Student: The target is iron-sulfur cluster insertion protein ErpA 1 from Methylococcus capsulatus: MTSIVDLTPSEPALIFTGNAAAKVSELIAEEGNPALKLRVYVSGGGCSGMQYGFAFEEAVNEDDTTVEKDGVVLLVDPTSLQYLQGAEIDYQEGLEGSRFVIKNPNATSSCSCGSSFSVDGGASCSSH

The starting design is a 64-residue minibinder: GSRTFIFDENMPPEEVIEQAEELIEERADNDEARRRVRRIIDQIRENPAAYTDGMLRILLILRR

The predicted pose of the binder on its target:
Amino acid sequence: MTSIVDLTPSEPALIFTGNAAAKVSELIAEEGNPALKLRVYVSGGGCSGMQYGFAFEEAVNEDDTTVEKDGVVLLVDPTSLQYLQGAEIDYQEGLEGSRFVIKNPNATSSCSCGSSFSVDGGASCSSH
Amino acid sequence: GSRTFIFDENMPPEEVIEQAEELIEERADNDEARRRVRRIIDQIRENPAAYTDGMLRILLILRR
Repeated sequence: MTSIVDLTPSEPALIFTGNAAAKVSELIAEEGNPALKLRVYVSGGGCSGMQYGFAFEEAVNEDDTTVEKDGVVLLVDPTSLQYLQGAEIDYQEGLEGSRFVIKNPNATSSCSCGSSFSVDGGASCSSH
Repeated sequence: GSRTFIFDENMPPEEVIEQAEELIEERADNDEARRRVRRIIDQIRENPAAYTDGMLRILLILRR
């Protein structure tokens, strides 16, 4: 018993679905570098809503939160984690195209009340 | 940074291609990487609906 993380999954930092993990795993395998991990972060933006950033990295920073699903590792830095806590990253396939979809409870209120991503009980949405 | 691909649910293909071209100018350091990324850009033009796969591959190529 060396870990305190046997807390319930209902408090995960970020949820990464099997569909998303399968797709990222496919992309990493095609490049032939199994050490790659996917970093997700929130980029502050204007009034048009939230912007998310993705990058592939080999290194894990000491402060990163990591999420593993089906052999794929997702990295989130502490600042971005504040905005991504409880979010779900999914991959949806459609005949017109496929894309990653992020269901973020911190932004699903449709509260586009500021120039950027809003967090309930947080900082910027009060202007409405 | 320069290694980030910004996603927006309504991003038009033109902005996707512009990001890719900026990444080539900033990050490509050999002809092989340029050829691979140009090929992916052509694929995005032919099938814009699948651009997320192409852009993630570009990030992977230019990571090296």

How does it sit?

Tutor: Every structure and binding effect here is computed, not measured. The binder's F5 and F7, in an early loop, form backbone hydrogen bonds with target strand residues F54 and Y52. From helix 3, L56 and L60 cover a hydrophobic patch around target L27 and F56, while D53 and R57 form salt bridges with target K23 and E30.

Student: What does the first step, E9Y+Y51Q+R57H, do?

Tutor: It is predicted to impair binding. Histidine replaces an arginine that touches target L27 and E30, but no reliable pose emerges, so the cause is unclear. The start remains the working design.

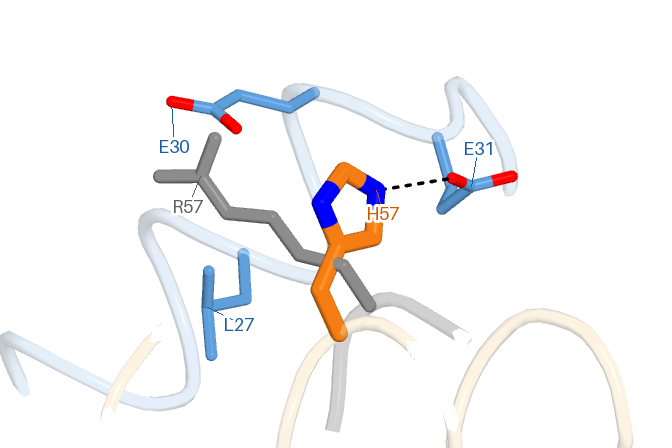
R57H near target L27, E30 and E31, with the old side chain gray, the new orange and target residues blue. The close-ups each come from a single predicted structure, whose polar contacts are dashed; the text goes by what most predictions agree on, which may be fewer bonds.

Student: And L56I?

Tutor: It is predicted to be neutral and is not kept. Isoleucine loses target L27 but still meets F54, F56 and F100, suggesting this aromatic patch accepts either aliphatic shape.

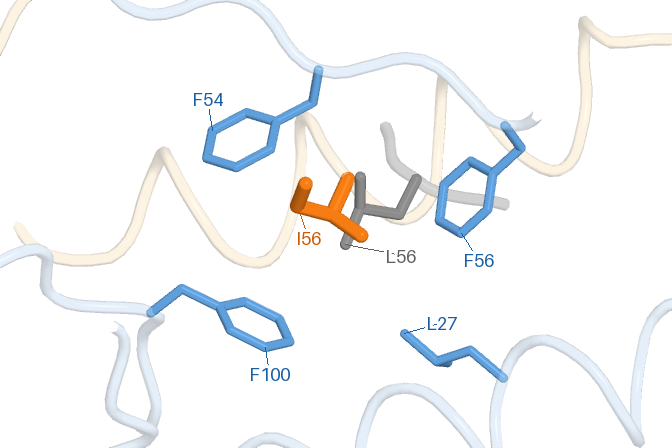
L56I with target L27, F54, F56 and F100.

Student: What about R64Y, at the C-terminus?

Tutor: Predicted binding is about the same, so arginine stays. Both side chains only graze the target near N33.

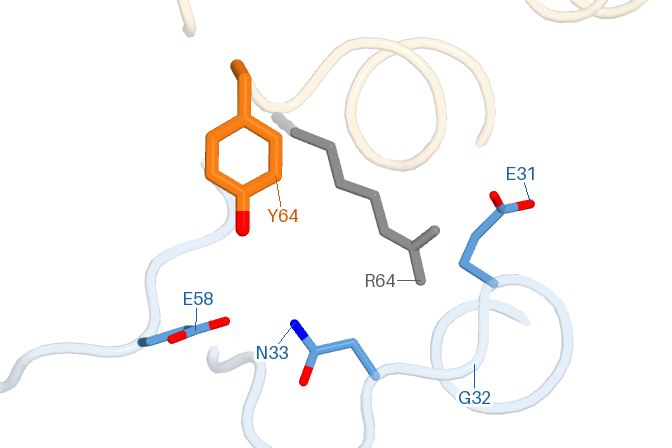
R64Y with target E31, N33 and E58.

Student: How does I6L+E9Y+R57K fare?

Tutor: It is level by the score and is set aside. Y9 gains hydrogen bonds and packing with target Y52 and I102, L6 moves from target Q51 to Y41, and K57 lacks the bridge to target E30. Gains and losses may cancel.

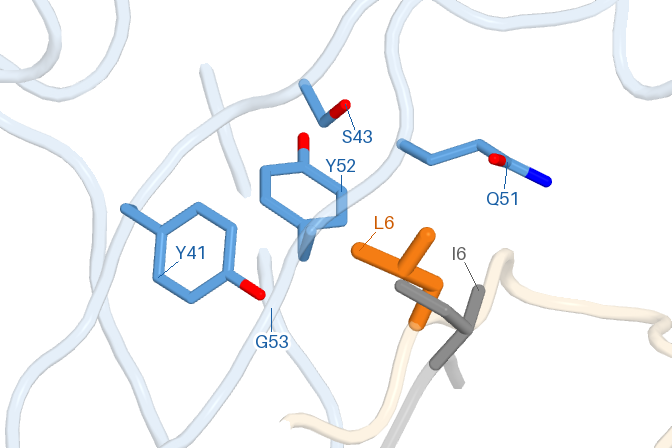
I6L with target Y41, Q51 and G53.

Student: And I6G+A49H+L59Y?

Tutor: That is a poorer predicted binder, with no dependable pose. Glycine removes a side chain resting on target Q51, and tyrosine might crowd target F54 and F56, but neither mutation is isolated.

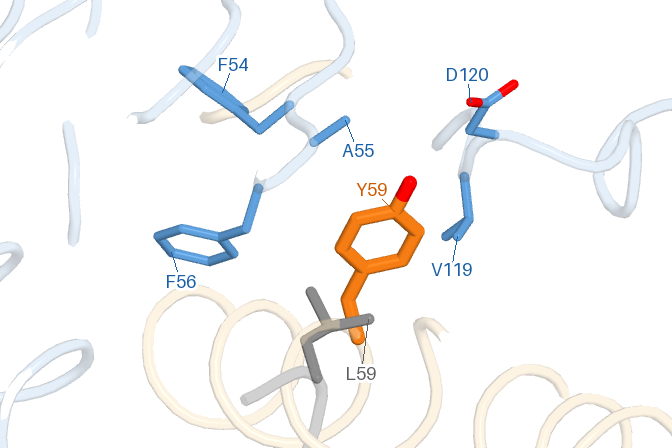
L59Y with target F54, A55 and F56.

Student: What comes of I6V+L60I+R63A?

Tutor: This step is predicted to improve binding and becomes the working design. In helix 3, I60 keeps leucine's contacts and adds target I28 and L36. A63 trades a hydrogen bond to the target's F56 backbone for packing on L36, while V6 still meets target Q51. A closer hydrophobic fit is plausible, though credit belongs to the set.

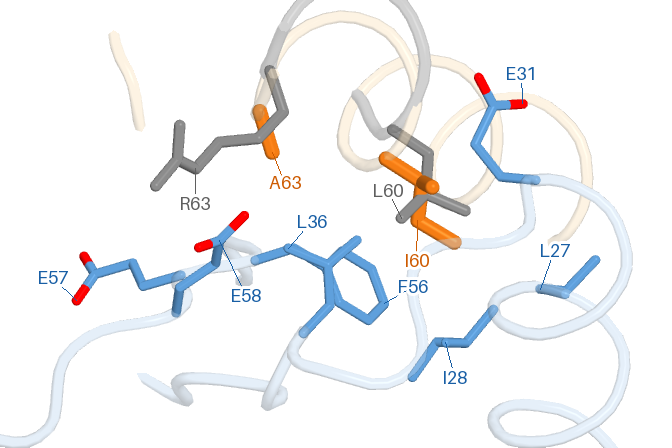
L60I+R63A with target L27, I28, E31, L36 and F56.

Student: What does E9L do in the early loop?

Tutor: It is predicted to boost binding and is carried forward. Glutamate's salt bridge with target R99 gives way to leucine lying against target Y52 and F54. The pose shifts: L9 now pairs its backbone with target Y52, and F7 replaces F5 opposite target F54. A nonpolar side chain on those rings may favor this new register.

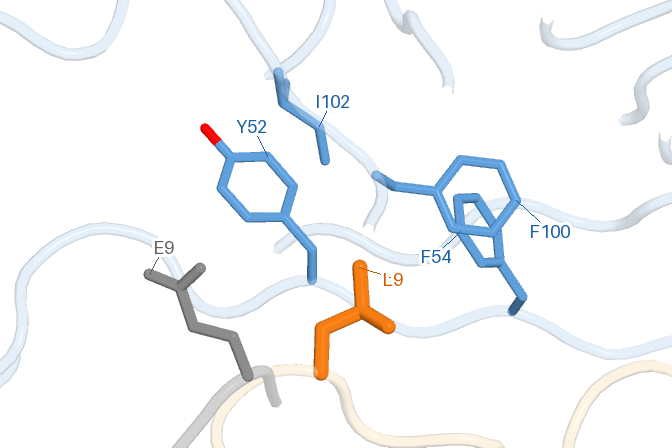
E9L with target Y52, F54, F100 and I102, the old binder laid onto the new pose.

Student: And T4P+E22R+D29K?

Tutor: It is inferior by the score. P4 settles against target A55, but F7 and L9 lose their backbone pairing, which may be the cost. Positions 22 and 29 make no lasting target contact before or after.

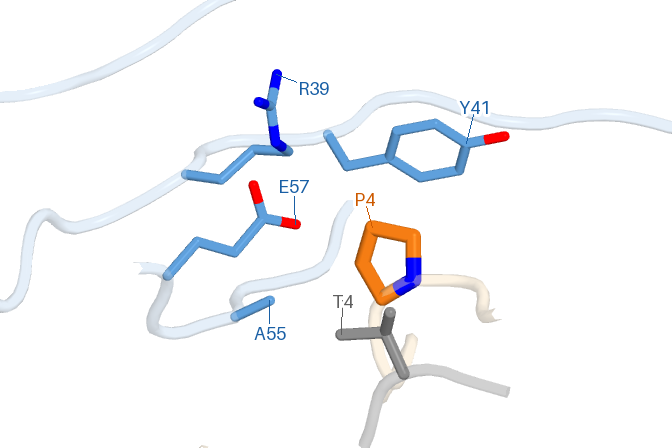
T4P with target Y41, A55 and E57, the old binder laid onto the new pose.

Student: What about R36N, in helix 2?

Tutor: The mutation is predicted to be neutral and is not adopted. The salt bridge to target E31 disappears, so it seems dispensable.

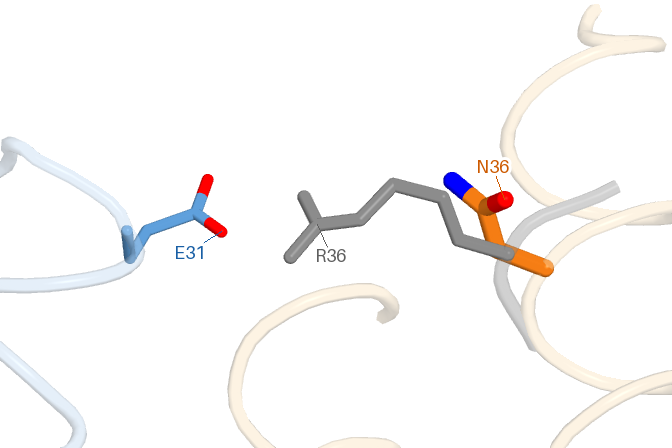
R36N with target E31.

Student: And A49S, in the loop before helix 3?

Tutor: It is predicted to be deleterious. Alanine only brushes the target, whereas serine pairs its backbone with target S98. However, F7 loses its backbone bond to target F54, perhaps the more valuable one.

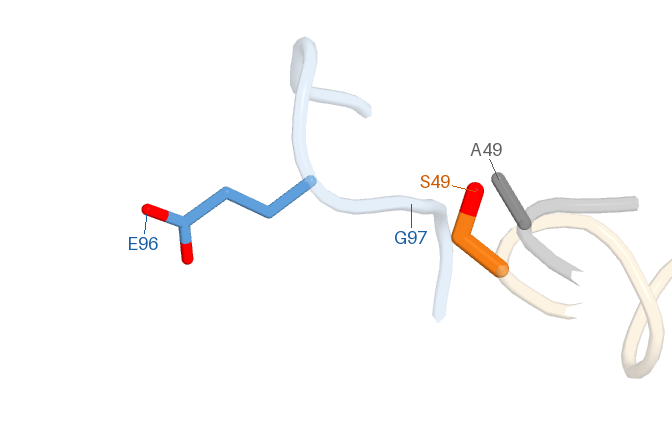
A49S with target E96 and G97.

Student: How does P12S+T52Y+R64N compare?

Tutor: It is predicted to diminish binding. In helix 3, T52 hydrogen-bonds to the target's S98 backbone and nestles against S98, R99 and F100; tyrosine keeps only R99, possibly because it is too bulky. N64 gains hydrogen bonds to target E31 and N33, and position 12 stays off the interface. Their separate effects are unknown.

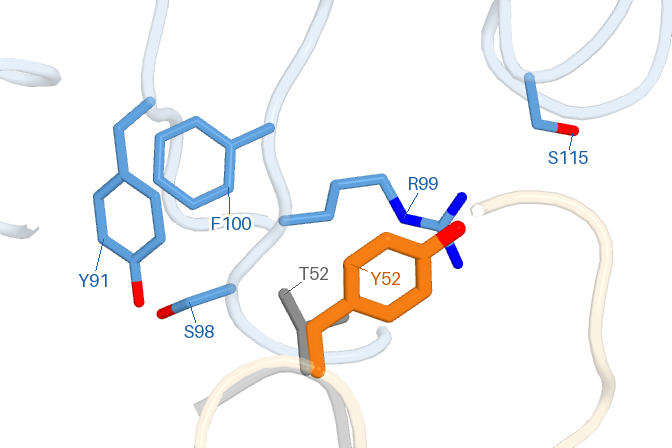
T52Y with target S98, R99 and F100.

Student: What about D8F+N10Y+A63V?

Tutor: That is a far poorer predicted binder. Beforehand, N10 contacts target Q51 and Y52, and A63 sits against target F56. Larger side chains may not fit, but without a trustworthy pose that is conjecture.

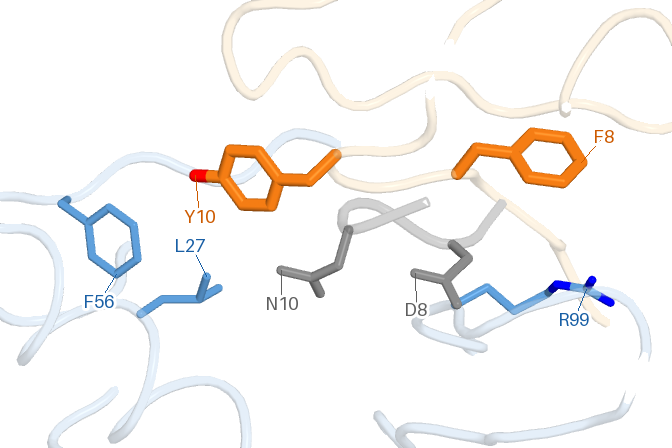
D8F+N10Y with target L27, F56 and R99, the old binder laid onto the new pose.

Student: And F7L+N10W+D53W?

Tutor: It is predicted to impair binding severely. It removes F7's ring from target F54, enlarges position 10 again and eliminates the charge that pairs with target K23. The pose is too uncertain to show which matters.

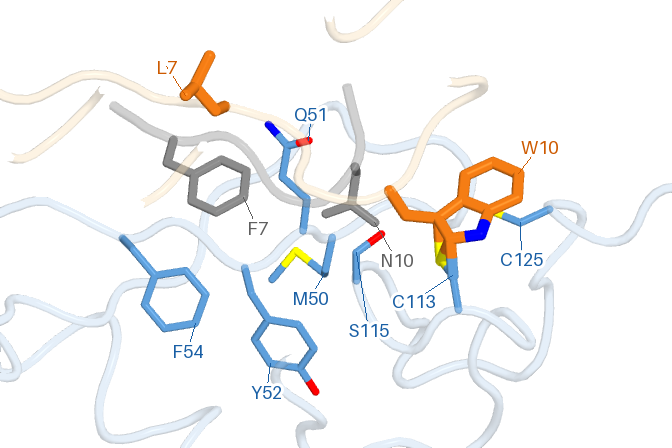
F7L+N10W with target Q51, Y52 and F54.

Student: What does D8F+L9H+R36D do?

Tutor: It is probably inferior by the score, so the working design stands. In a shifted pose, F8 gains target Q51 and S115, but H9 leaves target Y52 and F54 for F100, and both backbone pairings go. D36 also loses the bridge to target E31, though neutral R36N suggests the loop changes matter more.

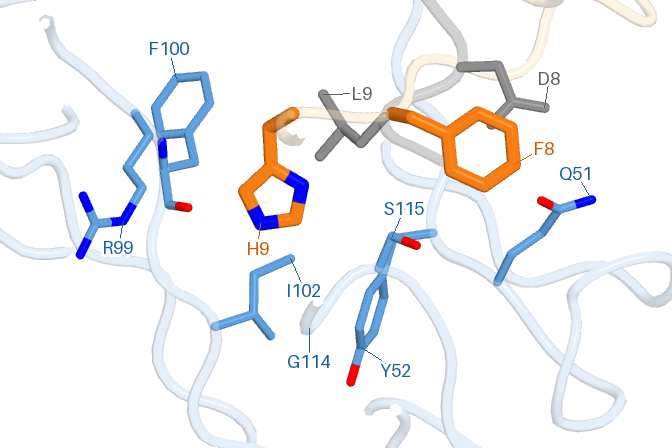
D8F+L9H with target Q51, Y52, F100 and S115.

Student: And D8Y+R27Y+R64N?

Tutor: This is predicted to be beneficial, and all three mutations join the working design. Where aspartate hardly reaches the target, Y8 lies over its Q51 and G53. N64 replaces arginine's glancing contacts with hydrogen bonds to target E31 and N33, while position 27 stays off the interface. Either gain could help, but R64N also appears in a losing step.

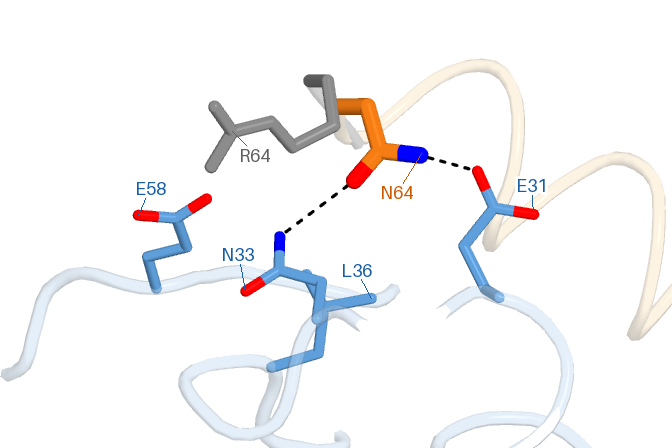
R64N with target E31, N33, L36 and E58.

Student: What about I60E?

Tutor: It is predicted to diminish binding. Glutamate retains much of the packing and hydrogen-bonds to the target's I28 backbone, but it puts a negative charge in a hydrophobic patch beside target E31. Repulsion and the cost of shedding water likely outweigh that bond.

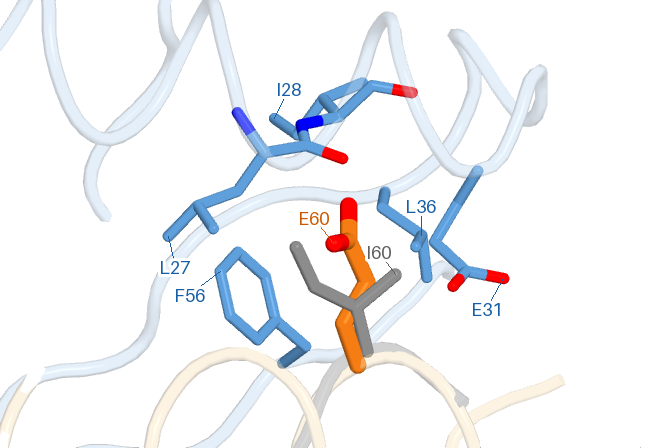
I60E with target L27, I28, E31, L36 and F56.

Student: And E25D, in helix 1?

Tutor: It gives a poorer predicted binder. Neither residue steadily touches the target, so the contacts do not explain it. Aspartate's lower helix propensity is one possibility.

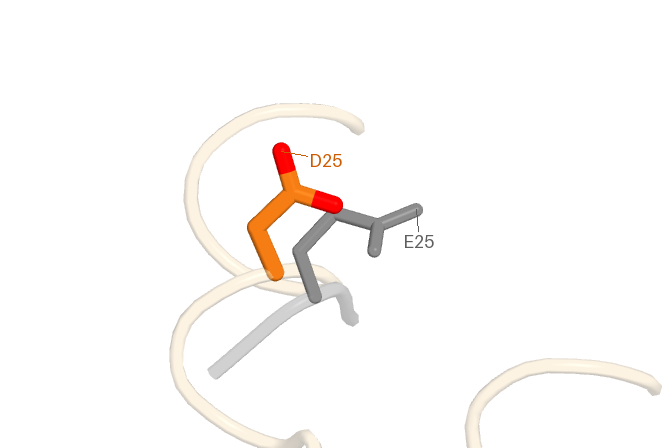
E25D, with no target residue close enough to be drawn.

Student: Which design is best overall?

Tutor: The one carrying I6V+D8Y+E9L+R27Y+L60I+R63A+R64N. It is a far better predicted binder than the start, and its interface is modelled with moderate confidence: GSRTFVFYLNMPPEEVIEQAEELIEEYADNDEARRRVRRIIDQIRENPAAYTDGMLRILIILAN

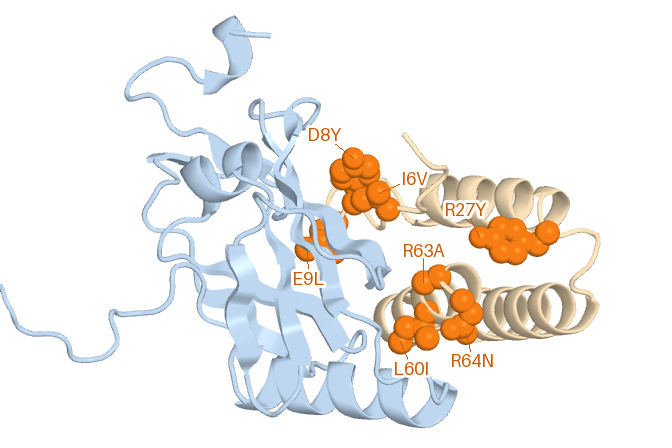
The final complex, with the target pale blue, the binder pale orange and side chains that differ from the start as orange spheres.

Student: What does this target want from a binder?

Tutor: The predictions favor two anchors. One is a loop whose F7 and L9 pair their backbones with target F54 and Y52. It has nonpolar side chains at 6 and 9, tyrosine at 8 over target Q51 and G53, and a modest polar residue at 10.

The other is helix 3, whose aliphatic residues at 56, 59 and 60 and small A63 cover target L27, I28, F54, F56 and F100. Around them, compact T52 bonds to target S98, acidic D53 pairs with target K23, and the amide of N64 reaches target E31 and N33.

The predictions argue against a negative charge at 60 and against changes that undo the loop's backbone pairing, even when they add contacts elsewhere. Bulky aromatics at 10 or 52 also look unfavorable, though that evidence comes only from combined mutations.